A tyrosine, with a tryptophan beside it, stands on a helical stretch of the surface of a bacterial N-(5'-phosphoribosyl)anthranilate isomerase, an enzyme of tryptophan biosynthesis. The helices and loops around it form the target site for a nanobody. All structures and binding effects described here are predictions, and none has been measured.

The target sequence is: MWVKICGLTNLHDAQTALQAGADALGFLFVGSSPRYLPHHSPHWQEWLTEIRNQRRRRAEPPQLALVMSALEELPTAWYLFDAIQWVVPEGASTGDADALRELTKLPLWIALRLPPTLSVDDALEVMRSWTPYAERFVIDTYHPNQLGGTGVVQDWRRAAQICMHAPKRVVLAGGLTPENVAAAVRTVRPAGVDVSSGVEAQVGRKDPAKVQAFIQRAKMAAEGGFG

The starting nanobody is: QVQLVESGGGLVQAGGSLRLSCAASGFSEYNLSMNWFRRAPGKEREFVAAIFSSGGSKFYTDSVQGRFTISRDHAKNTVSLQMNSLRPEDTAVYYCAADRVKNGKLEEYWGQGTRVTVSA

The predicted pose of the binder on its target:
């Protein structure tokens, strides 16, 4: 099971996620986010370089993801990341995603907020329109006041149908915790899971025990499913 | 007022060398990174090299690795790009760029560019 720890705001929490065996580390450049990395760590470039050095000690180094929702959020140091998680703005066309690919040459992870009222067929139709740009999809729990990462547990029955029929690999996000991730993996059977607030001690600060438990339980649930 | 000024561009034959310089003014020596980008005719800007202000870590795009060297002079508040074994495909306008955080948001600064032409 591929596991992403998102909303990392400091070196210590990034090291915690790396050492716990995360497959991806997420860093927010969404200016309205309470986890906006430049606000928490003005010197993020220097210590992200240290994370890049440390990851080489693992047999399967984690990917570093730049999470953004507007072209003006792209930092000049985008070359430190391995992928862009493009959080599709409401009403957005594909033109911004195309511009990002041409400018950076980075793969895109297309993150879609899929409201609970959207049918499986309509959700898949939205995903098809983004498929030319997506290395993978991240489907996130809809929350009326925020983009991604936090909020209400997603409808797992619907998410399972989406994962079964999606044109690319799907990462499940939204409302995941160490307590529910094993059930989510077994029910939804996603290509991966993504967590932010569910492994925090407070907004923007990770709890090392929750991070480790989340990763272990997600990976064990995928291994033990068929015995 | 933050300003970045590039110099050292010119015409050179393939296999030759050039040294570019970027003078920074209007912000403290302490900044997030100093970067070189380039834009070939008809193409988008691409990353070339970077050096971080405090750690001295250096990064290069694959096509220039081993041929280009970025360095910094703290006393002069300048960043240099030594370009060796130049190829015609290195022909571009080269830009110096930097970031800082202001009012909780990233601000980008770009120089005007310096032209490098590599003849066959």
């Amino acid at each position: 099971m591929w596991v992403k720890i998102c909303g990392l705001t400091n070196l210590h929490d990034a090291q915690t996620a790396l050492q716990a065996g995360a497959d991806a580390l997420g860093f927010l450049f969404v200016g309205s986010s309470p986890r906006y990395l430049p606000h928490h760590s003005p010197h993020w470039q220097e210590w992200l370089t240290e994370i890049r050095n440390q990851r080489r000690r693992r047999a399967e180094p984690p990917q570093l993801a730049l999470v953004m929702s507007a072209l003006e959020e792209l930092p000049t140091a985008w070359y430190l990341f391995d992928a862009i998680q493009w959080v599709v703005p409401e009403g957005a066309s594909t033109g911004d995603a195309d511009a990002l690919r041409e400018l950076t040459k980075l793969p895109l992870w297309i993150a879609l907020r899929l409201p609970p009222t959207l049918s499986v067929d309509d959700a898949l139709e939205v995903m098809r329109s983004w498929t030319p740009y997506a290395e993978r999809f991240v489907i996130d729990t809809y929350h009326p006041n925020q983009l991604g990462g936090t909020g209400v547990v997603q409808d797992w029955r619907r998410a399972a149908q989406i994962c079964m029929h999606a044109p690319k690999r799907v990462v499940l996000a939204g409302g995941l915790t160490p307590e529910n991730v094993a059930a989510a993996v077994r029910t939804v059977r996603p290509a991966g899971v993504d967590v932010s607030s569910g492994v925090e001690a407070q907004v923007g600060r990770k709890d090392p025990a929750k991070v480790q438990a989340f990763i272990q339980r997600a990976k064990m649930a995928a291994e033990g499913g068929f015995g | 007022q933050v300003q970045l000024v590039e110099s050292g561009g010119g015409l050179v034959q393939a296999g030759g060398s050039l040294r570019l310089s970027c003078a920074a003014s209007g912000f403290s020596e302490y900044n997030l990174s100093m970067n070189w980008f380039r834009r070939a005719p008809g193409k988008e800007r691409e990353f070339v090299a970077a050096i971080f202000s405090s750690g001295g870590s250096k990064f290069y795009t694959d096509s220039v690795q081993g041929r280009f060297t970025i360095s910094r002079d703290h006393a002069k508040n300048t960043v240099s790009l030594q370009m060796n074994s130049l190829r015609p495909e290195d022909t571009a306008v080269y830009y110096c760029a930097a970031d800082r955080v202001k009012n909780g948001k990233l601000e980008e600064y770009w120089g005007q560019g310096t032209r490098v032409t590599v003849s066959a």

Residues are numbered sequentially along each chain, not by an antibody convention. Each step makes one replacement in the reference, the best design so far, which at first is the starting nanobody.

The first step is Asn35→Leu in the binder's CDR1, where the asparagine hydrogen-bonds to target Tyr79. Computed binding goes down, and the variant has no reliable placement on the target. Leucine is similar in size but lacks the amide, so the missing hydrogen bond is a likely cause.

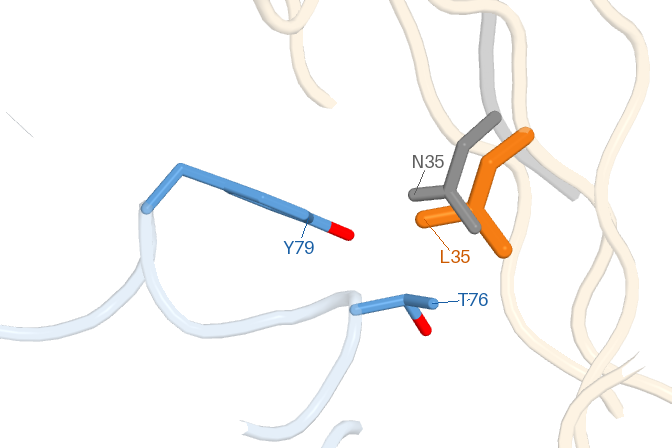
Asn35→Leu beside target Thr76 and Tyr79, with the old side chain gray, the new one orange and target residues blue. Dashes in these pictures mark polar contacts in a single prediction; the text counts only contacts that most of the models share.

In CDR3, Asp99→His replaces a residue that hydrogen-bonds to target Gln45 and to both the side chain and backbone of Thr76. Computed binding falls, leaving the new contacts uncertain. A bulkier, mostly neutral ring probably cannot accept these bonds as the carboxylate does.

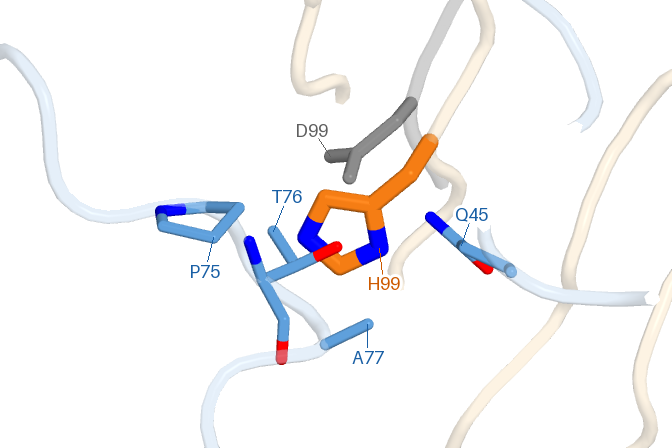
Asp99→His overlaid on the reference pose, with target Gln45 and Thr76.

Leu106→Val shortens a CDR3 residue that rests against target Phe29, Pro38 and Pro75 while its backbone bonds to Tyr36. The result is lower computed binding and no well-defined complex. Valine may be too short, or branch too near the backbone, to fit this nonpolar patch.

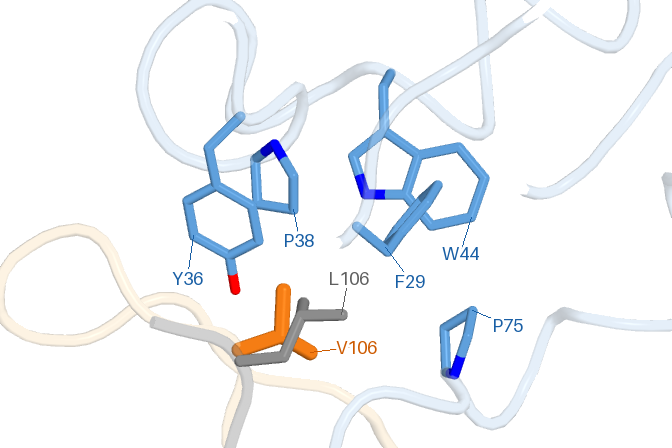
Leu106→Val overlaid on the reference pose, with target Phe29, Tyr36, Pro38 and Pro75.

Ala50→Ile enlarges a CDR2 side chain whose methyl group touches target Tyr79. Computed binding goes down, and no dependable arrangement emerges. There may be little spare room beside the tyrosine ring.

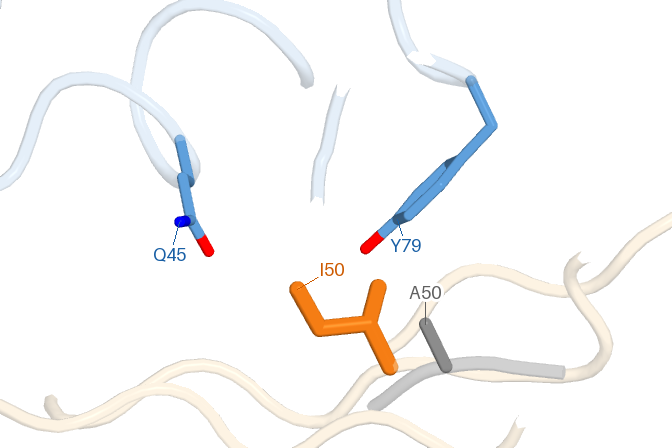
Ala50→Ile near target Gln45 and Tyr79.

With Asn35→Trp, the binder's hydrogen-bond partner for target Tyr79 becomes a large aromatic residue. This lowers computed binding, and the docking is uncertain. Taken with the leucine result, it suggests that the position needs a compact polar group.

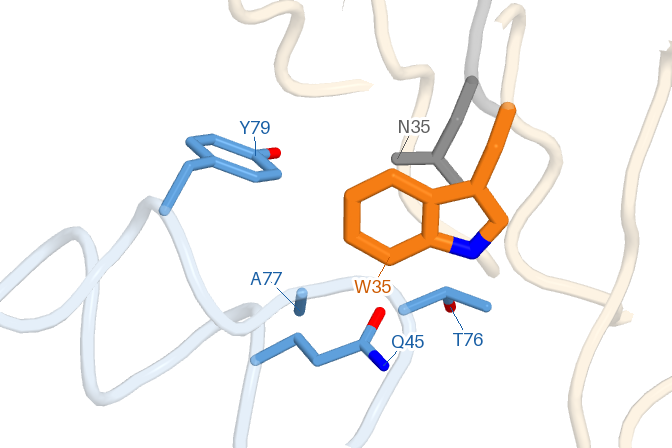
Asn35→Trp among target Gln45, Thr76, Ala77 and Tyr79.

Asp99→Met puts a flexible thioether in place of the carboxylate that bonds to target Gln45 and Thr76. Computed binding drops, with no trustworthy contacts to inspect. Like histidine, methionine presumably fails to reproduce the aspartate's hydrogen bonds.

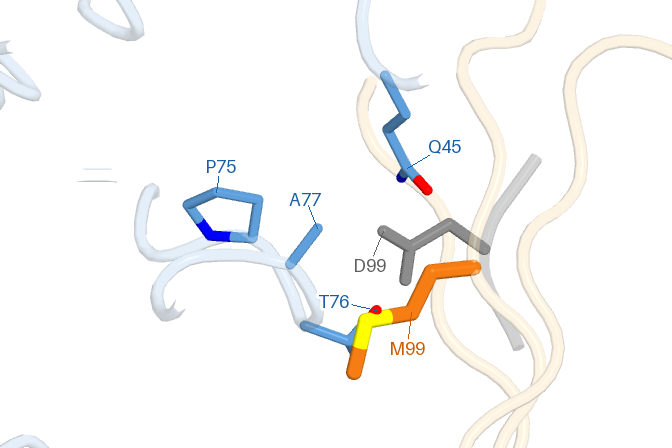
Asp99→Met overlaid on the reference pose, with target Gln45 and Thr76.

Ala50→Phe introduces a ring where the binder's alanine meets target Tyr79. Computed binding goes down, and the nanobody's position is unresolved. Aromatic rings can stack, but phenylalanine and isoleucine both probably crowd this spot.

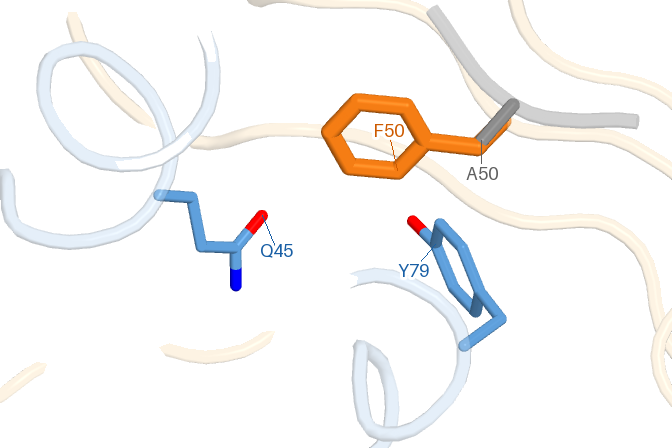
Ala50→Phe near target Gln45 and Tyr79.

In CDR1, Ser33→Arg replaces a small residue that hydrogen-bonds to target Gln45. Computed binding declines, and the bound geometry is unclear. A long, charged side chain may be hard to accommodate where a serine already reaches the target.

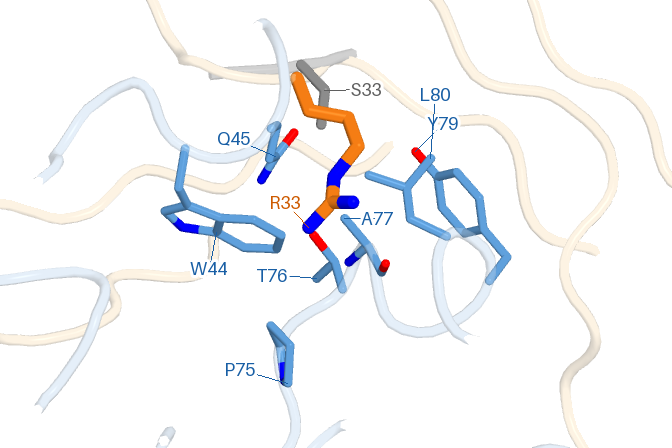
Ser33→Arg overlaid on the reference pose, with target residues including Gln45, Thr76 and Tyr79.

Leu106→Trp brings a fused ring to the binder position that touches target Phe29, Pro38 and Pro75. Computed binding goes down, and the new contacts cannot be assigned with confidence. The rigid indole may be too large for the space that leucine occupies.

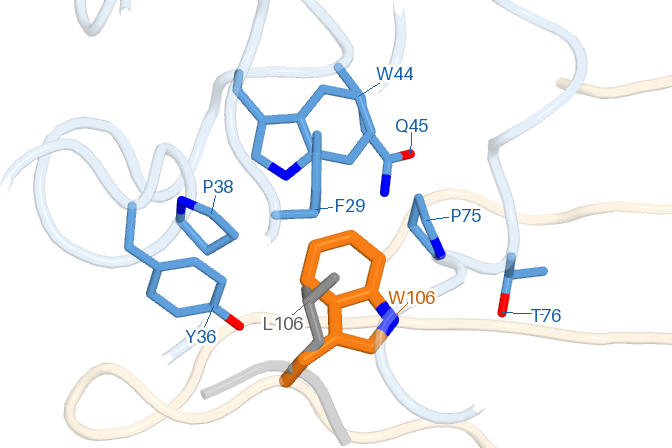
Leu106→Trp near target Phe29, Tyr36, Pro38 and Pro75.

Phe59→Asn exchanges a CDR2 ring, which lies against target Thr49 and Leu80, for a small amide. Computed binding goes down, without a credible model of the complex. The likely cost is lost nonpolar contact with these helical residues. The starting nanobody is still the reference.

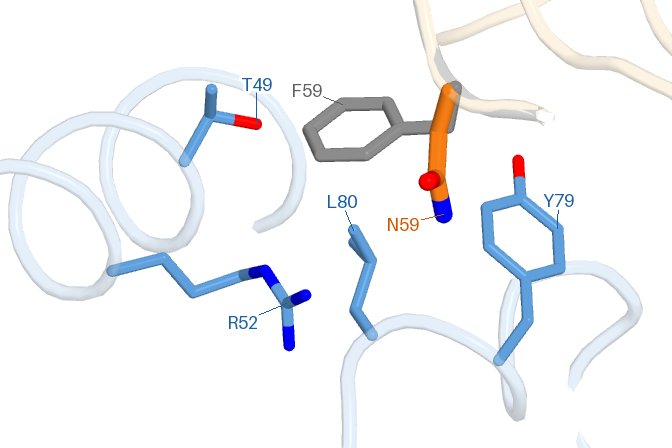
Phe59→Asn overlaid on the reference pose, with target Thr49, Arg52, Tyr79 and Leu80.

Gly56→Asp adds a side chain at a CDR2 position that has no consistent contact with the target. Computed binding goes up, and the variant becomes the reference. Asp56 makes no lasting contact either, but the interface shifts. Binder Ser53 gains a hydrogen bond to target Glu46 as Ser54 loses one, and binder Asn35 and Glu44 settle against target Tyr79 and Glu102, respectively. Binder Leu106 loses touch with target Phe29 and Pro38. These changes do not clearly explain the gain, though replacing a flexible glycine may steady the loop.

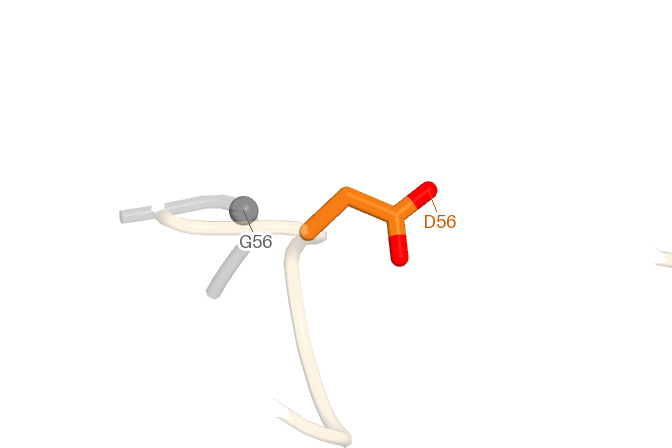
Gly56→Asp, with no target residue near enough to be drawn.

Leu106→Ile moves the branch point of a binder residue that now touches target Pro75 and bonds through its backbone to Tyr36. Computed binding goes down sharply, and no reliable complex is predicted. Isoleucine matches leucine in size, so shape is the likely problem: like valine, it branches next to the backbone and may strain the loop.

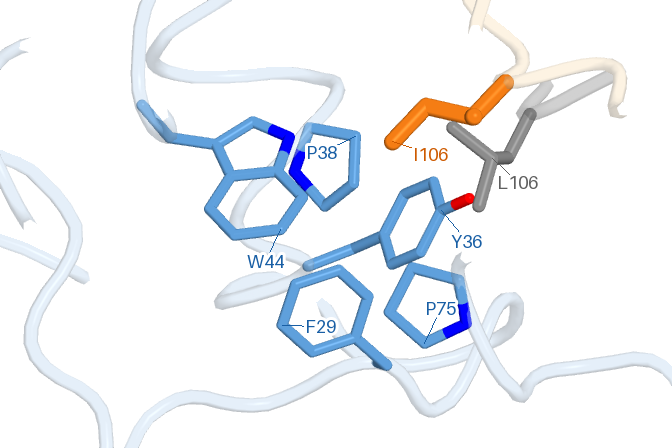
Leu106→Ile overlaid on the reference pose, with target Phe29, Tyr36, Pro38 and Pro75.

Phe52→Trp enlarges the CDR2 ring that sits against target Glu46, Thr49, Tyr79 and Leu80. Computed binding stays about level, and the reference keeps its phenylalanine. The tryptophan meets much the same surface, trading Thr49 for Gln45, while binder Glu44 parts from target Glu102. There seems to be room for the larger ring but little benefit from it.

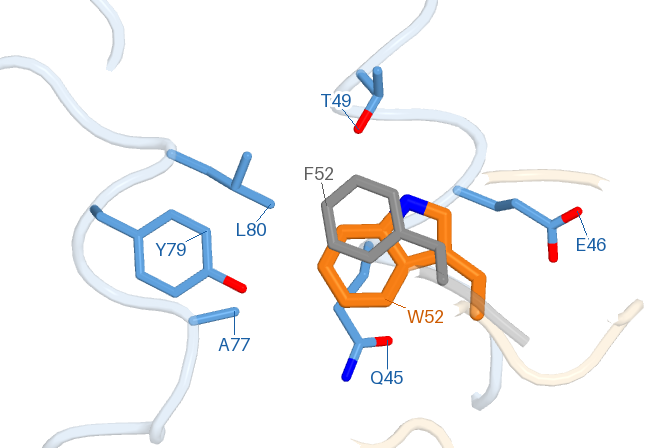
Phe52→Trp among target Gln45, Glu46, Thr49, Tyr79 and Leu80.

In CDR3, Glu108→Trp replaces an acidic residue that leans on target Thr76. Computed binding goes up by a large margin, making this variant the reference. The tryptophan lies along target Leu74, Pro75 and Thr76 and hydrogen-bonds to the backbone of Leu74. An indole offers both a broad nonpolar face and a hydrogen-bond donor, which probably suits this loop better than a carboxylate. Elsewhere, binder Ser53 switches its hydrogen bond from target Glu46 to His43, and binder Ser57 takes up a bond to Glu46. Binder Leu106 gains contact with target Glu73 but loses its bond to Tyr36, and binder Glu44 no longer rests on target Glu102.

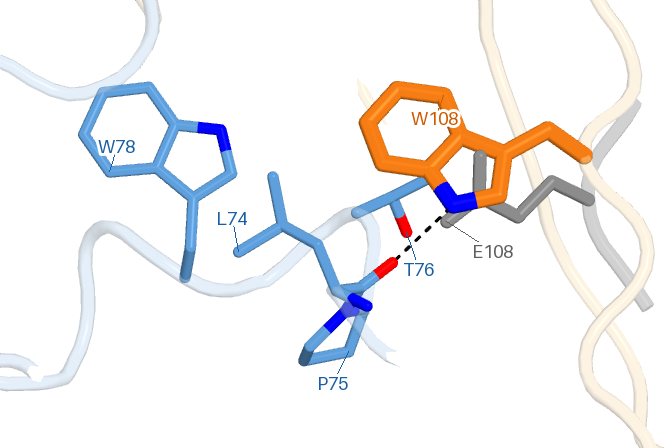
Glu108→Trp beside target Leu74, Pro75, Thr76 and Trp78.

Ser57→Thr adds a methyl group to the CDR2 serine that touches and hydrogen-bonds to target Glu46. With it, computed binding goes up, and the replacement is kept. The threonine bonds to Glu46 through both side chain and backbone, and also touches target Thr49. The gain plausibly comes from retaining the hydroxyl while adding a little nonpolar surface.

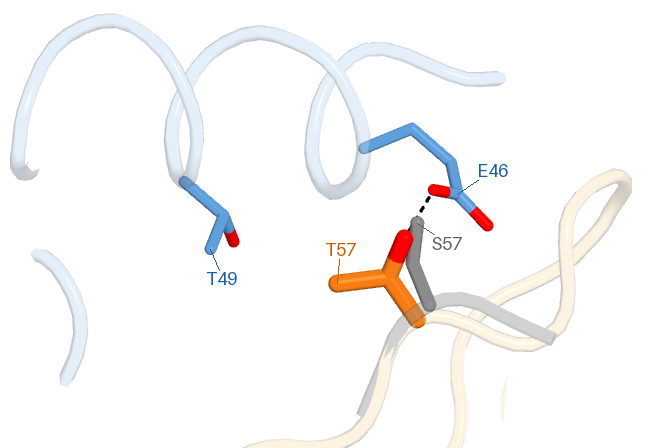
Ser57→Thr with target Glu46 and Thr49.

The best design carries Gly56→Asp, Glu108→Trp and Ser57→Thr. Its computed binding is far above that of the starting nanobody, and its interface is predicted with confidence.

Its sequence is: QVQLVESGGGLVQAGGSLRLSCAASGFSEYNLSMNWFRRAPGKEREFVAAIFSSGDTKFYTDSVQGRFTISRDHAKNTVSLQMNSLRPEDTAVYYCAADRVKNGKLEWYWGQGTRVTVSA

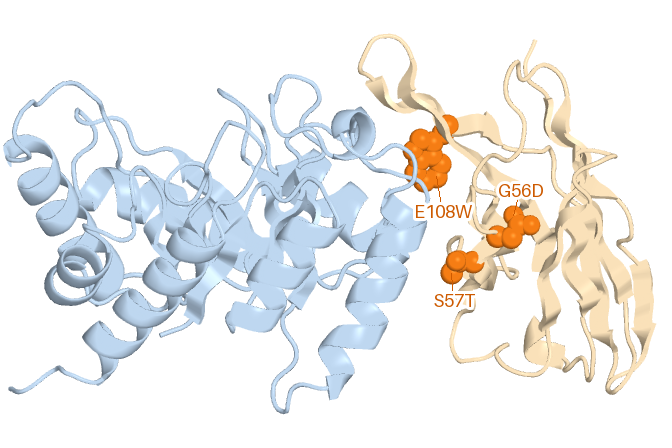
The whole final complex, with the target pale blue, the binder pale orange and the side chains that differ from the start as orange spheres.

The predictions favor a binder that surrounds target Tyr79 and its neighbors Trp78 and Leu80 with aromatic rings, here Phe37, Phe47, Phe52 and Phe59. Tryptophan is tolerated at binder position 52, whereas a small amide at 59 lowers computed binding. Close to the tyrosine, they prefer a compact hydrogen-bonding asparagine at 35 and a small alanine at 50.

Along the target loop from Leu74 to Thr76, they favor a carboxylate at binder position 99, leucine at 106 and tryptophan at 108, the replacement with the largest predicted gain. Facing target Glu46 and Thr49, they favor threonine at 57, with aspartate at 56 perhaps helping through the shape of the loop. The replacements they disfavor are bulky side chains at 33 and 50, nonpolar ones at 35, loss of the carboxylate at 99, and β-branched or oversized residues at 106.